Interviewer: The target is competence protein ComGF from Enterococcaceae, possibly a single domain of it: MALSLTMGLLLFVTPFIKQVNGIWQVQKDASYLEIQIGKQQLEYEIKELTLVEVQPSQLIYKKIGADKEDKIIFDLYKDTLRKQPGFHPIIVGLKTANFIEHDRMIEMNLETEKGERYVYFLQK

The starting design is a 66-residue minibinder: SEEARMALIRFNIAAKAHTRLSNRLKKAGGEDREELREDMADIKEVMEENGTPEMVKAFFDWLAAA

Predicted starting complex, target first:
Amino acid sequence: MALSLTMGLLLFVTPFIKQVNGIWQVQKDASYLEIQIGKQQLEYEIKELTLVEVQPSQLIYKKIGADKEDKIIFDLYKDTLRKQPGFHPIIVGLKTANFIEHDRMIEMNLETEKGERYVYFLQK
Amino acid sequence: SEEARMALIRFNIAAKAHTRLSNRLKKAGGEDREELREDMADIKEVMEENGTPEMVKAFFDWLAAA
């Protein structure tokens, strides 16, 4: 009991310190929160999809069990990372977005219009 | 609920994207204007799918006043 409570308190302090640092970064870079929210949306959108292909400028998915021709594409159009077909904005205010496929994950490299750079990893 | 939270997120991101394209439309000419209007119409559909009619009306009232 005492060891579990002590470990719980330590785990709580560590996330709190990370939140304070995140607040400072947001105050310096207004796009950080938007990118974090957009990443959450992207992860939500792809969790029920099957990866078809990773291109430097596009992520290409399909619905599970769907024909390969029924593609769902994520790419940067002007300043917005979007889902197609249609125009479903995911992250607004980007200068670049590129993708690199690895064995078990996809590396997503983002640069904002303000010049801030972010690297994220998506499950395949 | 999680569905309601995600819908609100989609609405607000779409509204921001629409605002940016509306600003570009003010400076655009010719064929670029038609493409921007088509993109804005597609984004409006996303807003309608994820927001109430009142939310959509409030956004476009806000946009028109800006």

Where do they meet?

Designer: Every structure and outcome here is a computed prediction, untested by experiment. The binder's first helix lies across target I37, Q41, Y44, P89 and I90, with salt bridges to target E34, E45, D79 and E113. Its second helix covers target Y77, F87, H88 and P89. Each variant is compared with the parent sequence, the best design so far, and only one that ranks higher replaces it.

Interviewer: What does I43R do in the binder's second helix?

Designer: Predicted affinity decreases. I43 rests against target F87 and P89, while the arginine variant cannot be placed reliably. A long, charged side chain probably suits that nonpolar patch poorly.

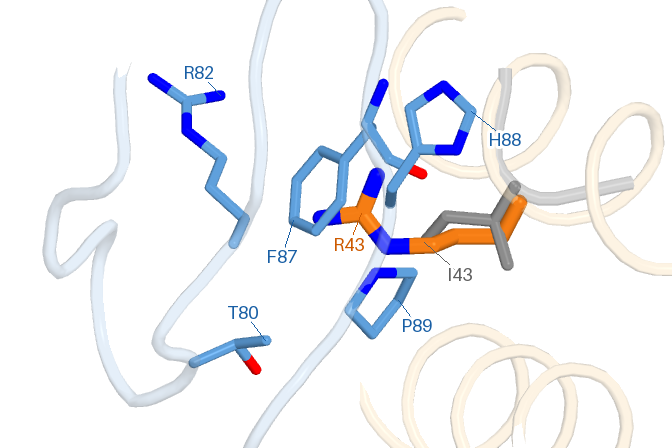
I43R laid onto the parent's pose, with the old side chain gray, the new one orange and target residues, including F87 and P89, blue. The close-ups each come from a single predicted structure, whose polar contacts are dashed; only those that persist from model to model count as bonds in the text.

Interviewer: And I9V, in the first helix?

Designer: It ranks about the same, so I9 stays. Isoleucine sits against target I37, whereas valine only grazes I37 and Q41. Binder R10 also loses its salt bridge to target E45, and the contacts don't explain why these losses go unpenalized.

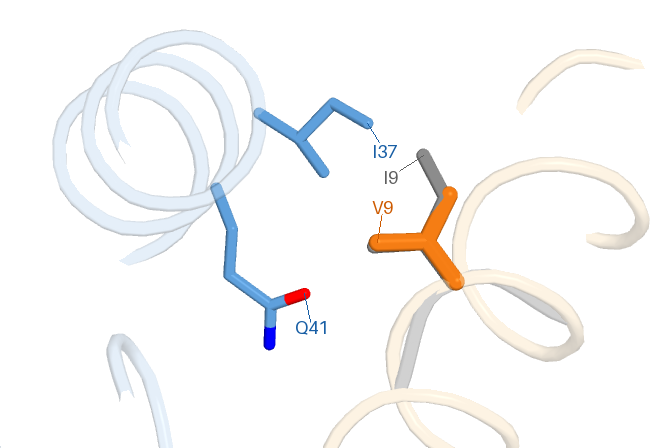
I9V near target I37 and Q41, with the parent laid onto the new pose.

Interviewer: What about I43V?

Designer: This is expected to be a much stronger binder, and it becomes the parent sequence. Valine touches the same target residues, F87 and P89, with one carbon fewer. My inference is that a compact hydrophobic group lets the second helix settle more comfortably.

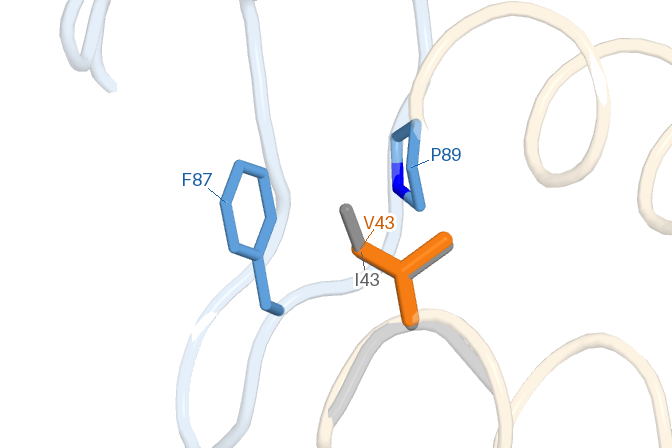
I43V beside target F87 and P89, with the parent laid onto the new pose.

Interviewer: How does R10N fare in the first helix?

Designer: Computed binding goes down sharply. Arginine's salt bridge to target E45 gives way to a hydrogen bond to target Q41. Asparagine is short and neutral, so it likely lacks both the reach and the charge that suit this position.

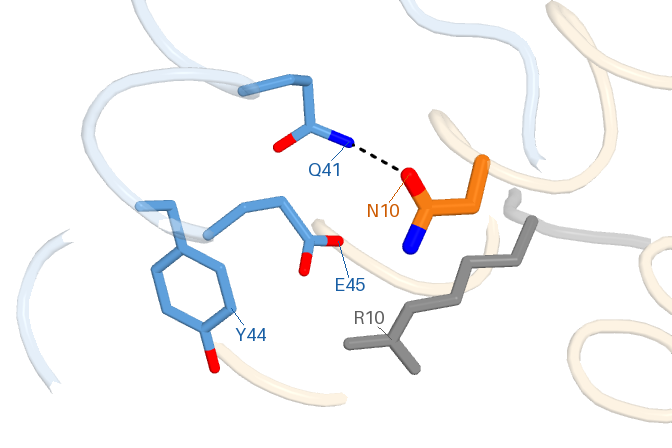
R10N with target Q41, Y44 and E45.

Interviewer: What happens with I13A, a turn along that helix?

Designer: Predicted affinity increases greatly, and the swap is kept. Alanine still meets target P89 and I90, while binder I9, R10 and K16 gain contacts with target Q41, Y44 and I23, respectively. Less bulk here seems to let the surrounding helix fit more closely.

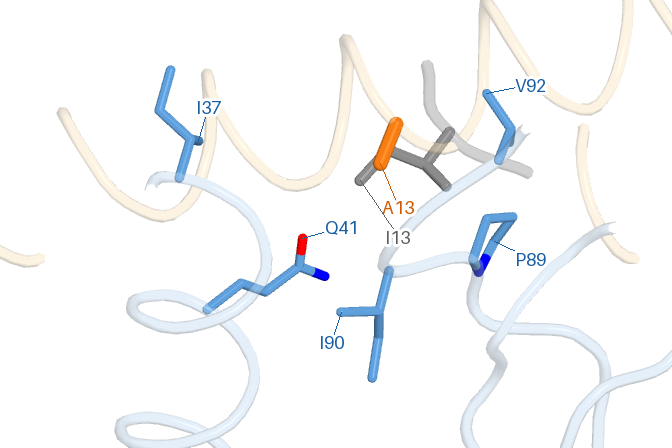
I13A among target I37, Q41, P89, I90 and V92.

Interviewer: And histidine at position 10, R10H?

Designer: The variant ranks far lower. Histidine stays against target Q41, but loses Y44 and makes a hydrogen bond to E45 in place of the salt bridge. Binder K16, L36 and D42 lose contacts too. Like asparagine, the shorter, mostly uncharged histidine appears a poor substitute for arginine.

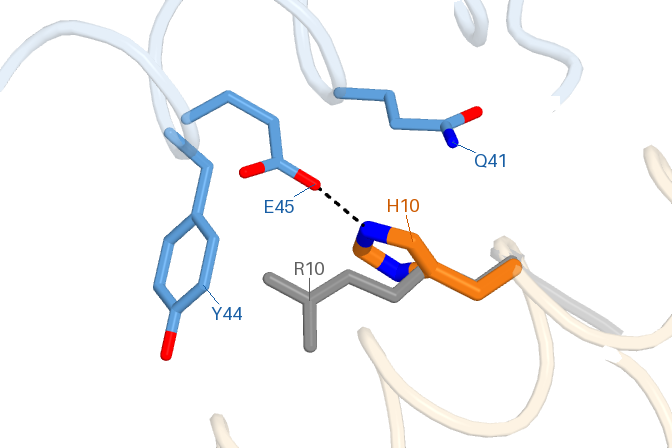
R10H beside target Q41, Y44 and E45.

Interviewer: What do T19I and R20K do together in the first helix?

Designer: The predicted effect is strongly negative. T19 brushes target W24 and V26, while isoleucine finds no lasting partner. Lysine keeps arginine's salt bridges to target D79 and E113 and its contact with V92, but no longer packs against D79. Binder K16 and L36 also separate from target I23 and K78. Preserving the charge isn't enough, though neither swap can be blamed alone.

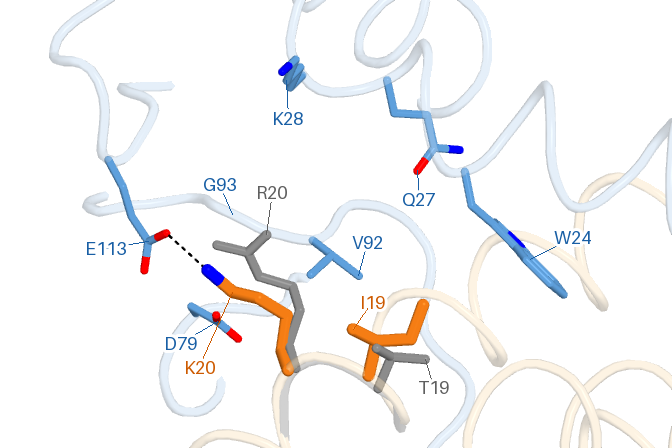
T19I and R20K with target residues including W24, D79, V92 and E113.

Interviewer: How about K16F in the first helix with D39I in the second?

Designer: That is expected to be a much weaker binder. K16 has a salt bridge to target E34 and touches I23 and V92; binder D39 hydrogen-bonds to target Y77 and pairs with K78. The variant adopts a different pose, with phenylalanine against target Y32 and Y118 and isoleucine lacking a stable contact. Removing two charge pairs at once may cost the binder its orientation.

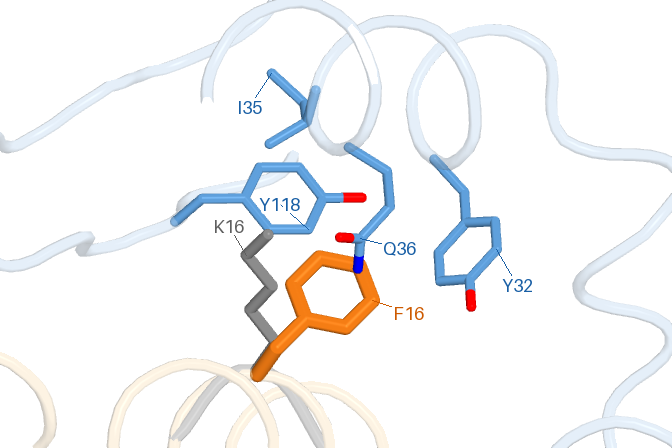
K16F near target Y32 and Y118, with the parent laid onto the new pose.

Interviewer: What does A13L give?

Designer: Predicted affinity decreases steeply. Leucine contacts target P89 and I90 as alanine does, but binder E2, R5 and I9 lose their hold on target Y44, Q40 and Q41. The larger side chain plausibly props the beginning of the helix away from the surface.

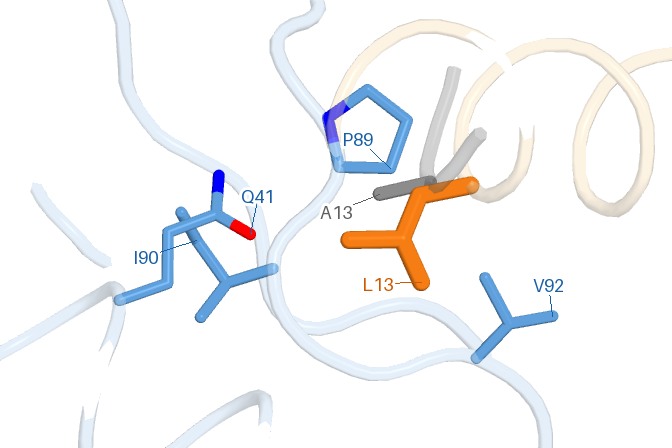
A13L among target Q41, P89, I90 and V92.

Interviewer: And F59I, in the third helix?

Designer: Computed binding goes down. Phenylalanine lies against target W24, whereas isoleucine meets target F16. Binder A15 also loses W24, and binder K16 and W62 lose target I23 and Q25. An aromatic ring may help seat the binder around that tryptophan's loop.

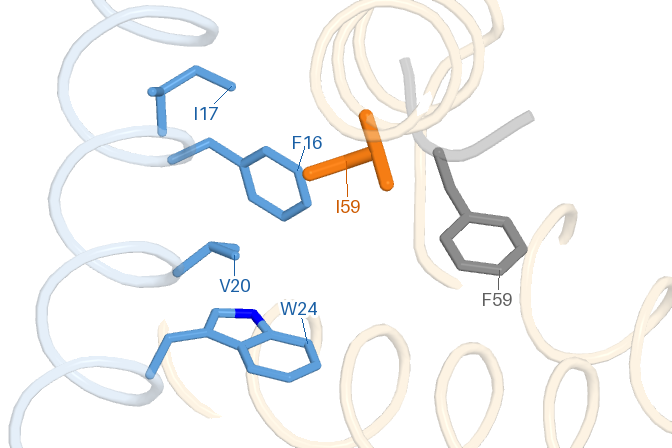
F59I with target F16, I17, V20 and W24.

Interviewer: What about R20M together with A66Q, at the binder's C terminus?

Designer: The predicted effect is positive, and both swaps enter the parent sequence. Methionine gives up the salt bridges to target D79 and E113, keeps V92 and adds V26 and K78. Glutamine hydrogen-bonds to target Q25, where alanine has no regular partner. Binder K16 trades target I23 for V26, binder L21 gains target F87, and binder W62 bonds to the backbone of target N21. The benefit could come from either swap or both.

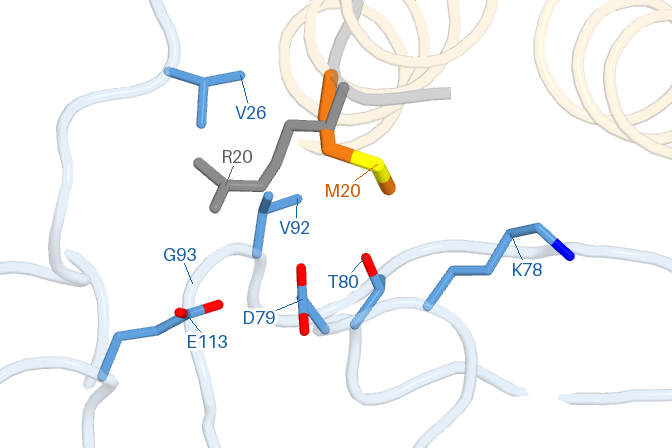
R20M with target residues including V26, K78, D79, V92 and E113.

Interviewer: How does F59Y compare?

Designer: Predicted affinity is essentially unchanged, so F59 remains. Tyrosine keeps the contact with target W24, although binder M20 loses target V26. Set beside the isoleucine variant, this suggests that the ring matters and an added hydroxyl is tolerated.

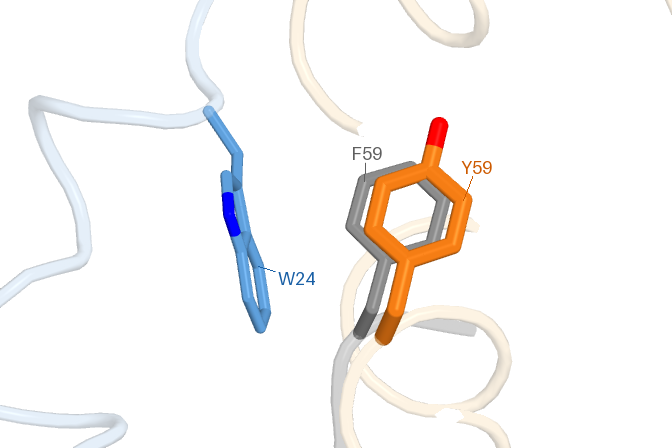
F59Y beside target W24.

Interviewer: And V46Y, in the second helix?

Designer: It ranks about level and isn't kept. Tyrosine retains valine's contact with target H88, adds P89 and hydrogen-bonds to E45. However, binder R10 now lies near the like charge of target K83, and binder W62 loses its bond to the backbone of target N21. The gains and losses may cancel.

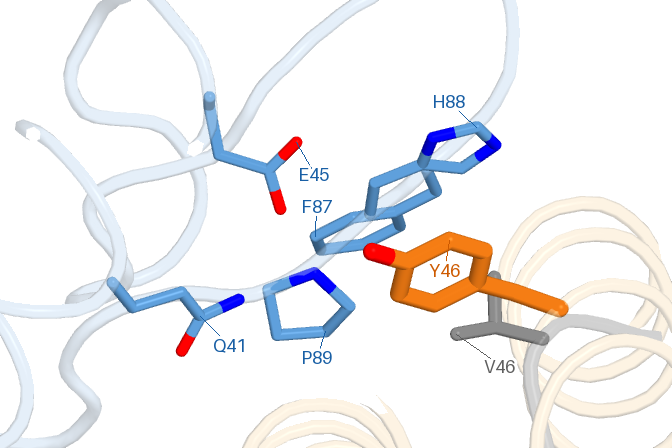
V46Y with target Q41, E45, F87, H88 and P89.

Interviewer: What does L21K do in the first helix?

Designer: It ranks far lower. Leucine leans on target F87, and the lysine variant has no dependable placement from which to read contacts. Putting a charge against that aromatic ring is a likely cause.

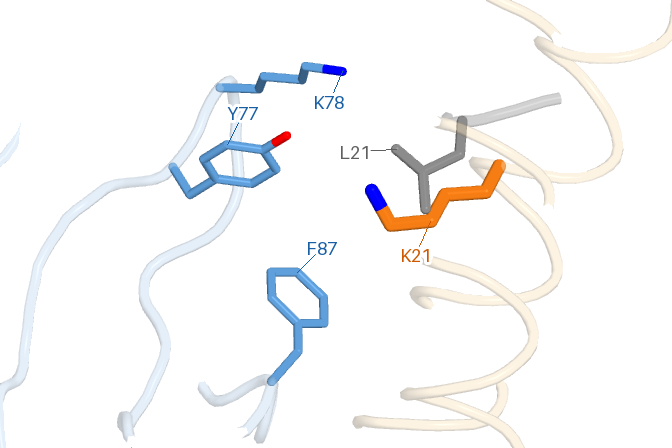
L21K near target Y77, K78 and F87.

Interviewer: What if A13I restores the starting residue?

Designer: Computed binding goes down a long way. Isoleucine still touches target P89 and I90, but binder R10 loses target Y44 and binder M20 loses target V92. As with leucine, extra bulk seems to preserve the local contacts at the expense of others along the helix.

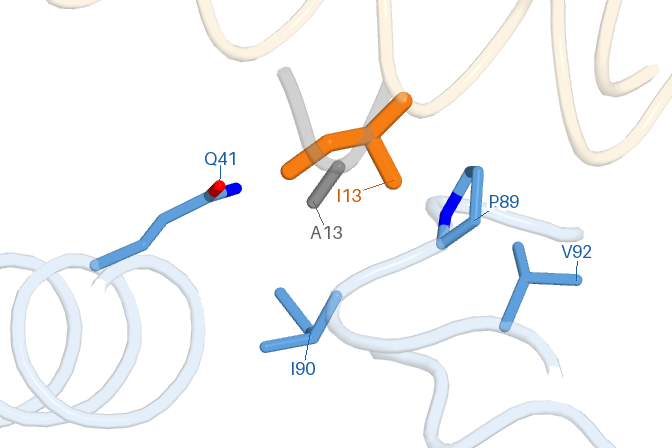
A13I among target Q41, P89, I90 and V92.

Interviewer: And the charge reversal E38K, in the second helix?

Designer: The predicted effect is neutral, and E38 stays. Neither side chain engages the target consistently, which probably explains why the charge matters so little.

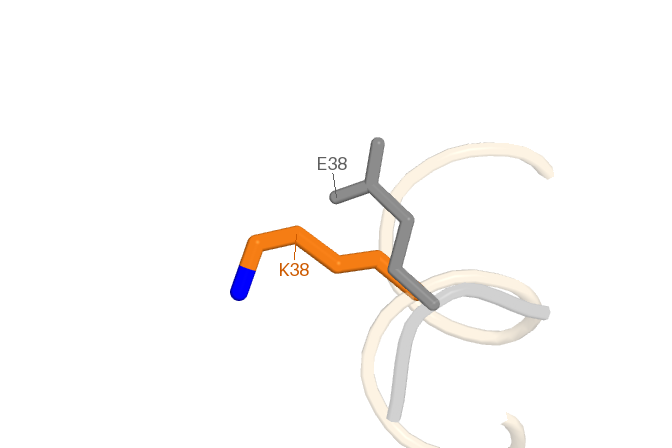
E38K, with no target residue close enough to be drawn.

Interviewer: How does A14M fare in the first helix?

Designer: It is expected to be a far weaker binder. Alanine sits against target P89; with methionine, the pose changes and this position has no persistent contact. There is probably too little room for a long side chain in the original arrangement.

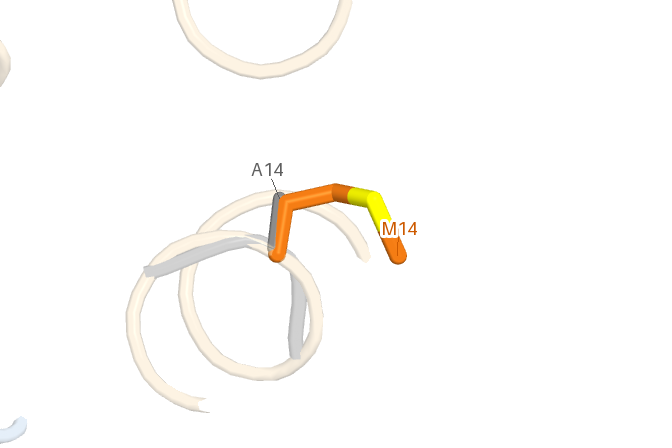
A14M, with the parent laid onto the new pose and no target residue near enough to draw.

Interviewer: Which design ranks highest overall?

Designer: The one carrying I13A, R20M, I43V and A66Q. It ranks far above the start, and its interface is predicted with confidence: SEEARMALIRFNAAAKAHTMLSNRLKKAGGEDREELREDMADVKEVMEENGTPEMVKAFFDWLAAQ

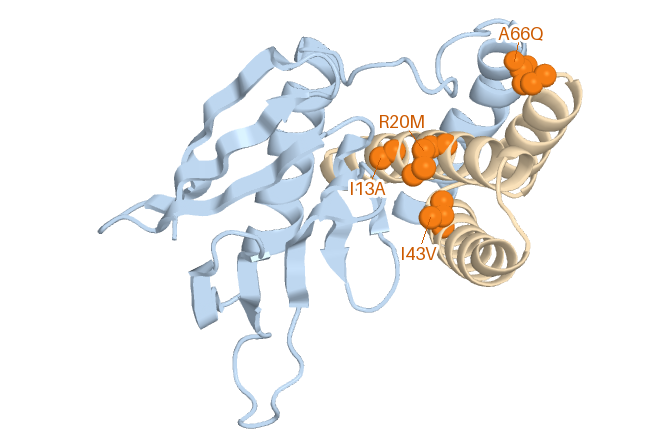
The whole final complex, with the target pale blue, the binder pale orange and side chains that differ from the start as orange spheres.

Interviewer: So what does this target want from a binder?

Designer: The predictions favor small side chains around target P89: alanine at binder positions 13 and 14, and valine at 43. Around that center, they favor binder L21 against target F87, an aromatic ring at binder position 59 against target W24, and binder R10 reaching target Y44 and E45.

They also support keeping binder K16 and D39 opposite target E34 and K78, and combining binder M20 near target V92 with binder Q66 at target Q25, though that evidence comes from paired swaps. Binder positions 9, 38 and 46 tolerate the swaps tried. For predicted affinity, the things to avoid on the binder are bulk at 13 or 14, positive charge at 21 or 43, shorter polar residues at 10, and the combination of T19I with R20K.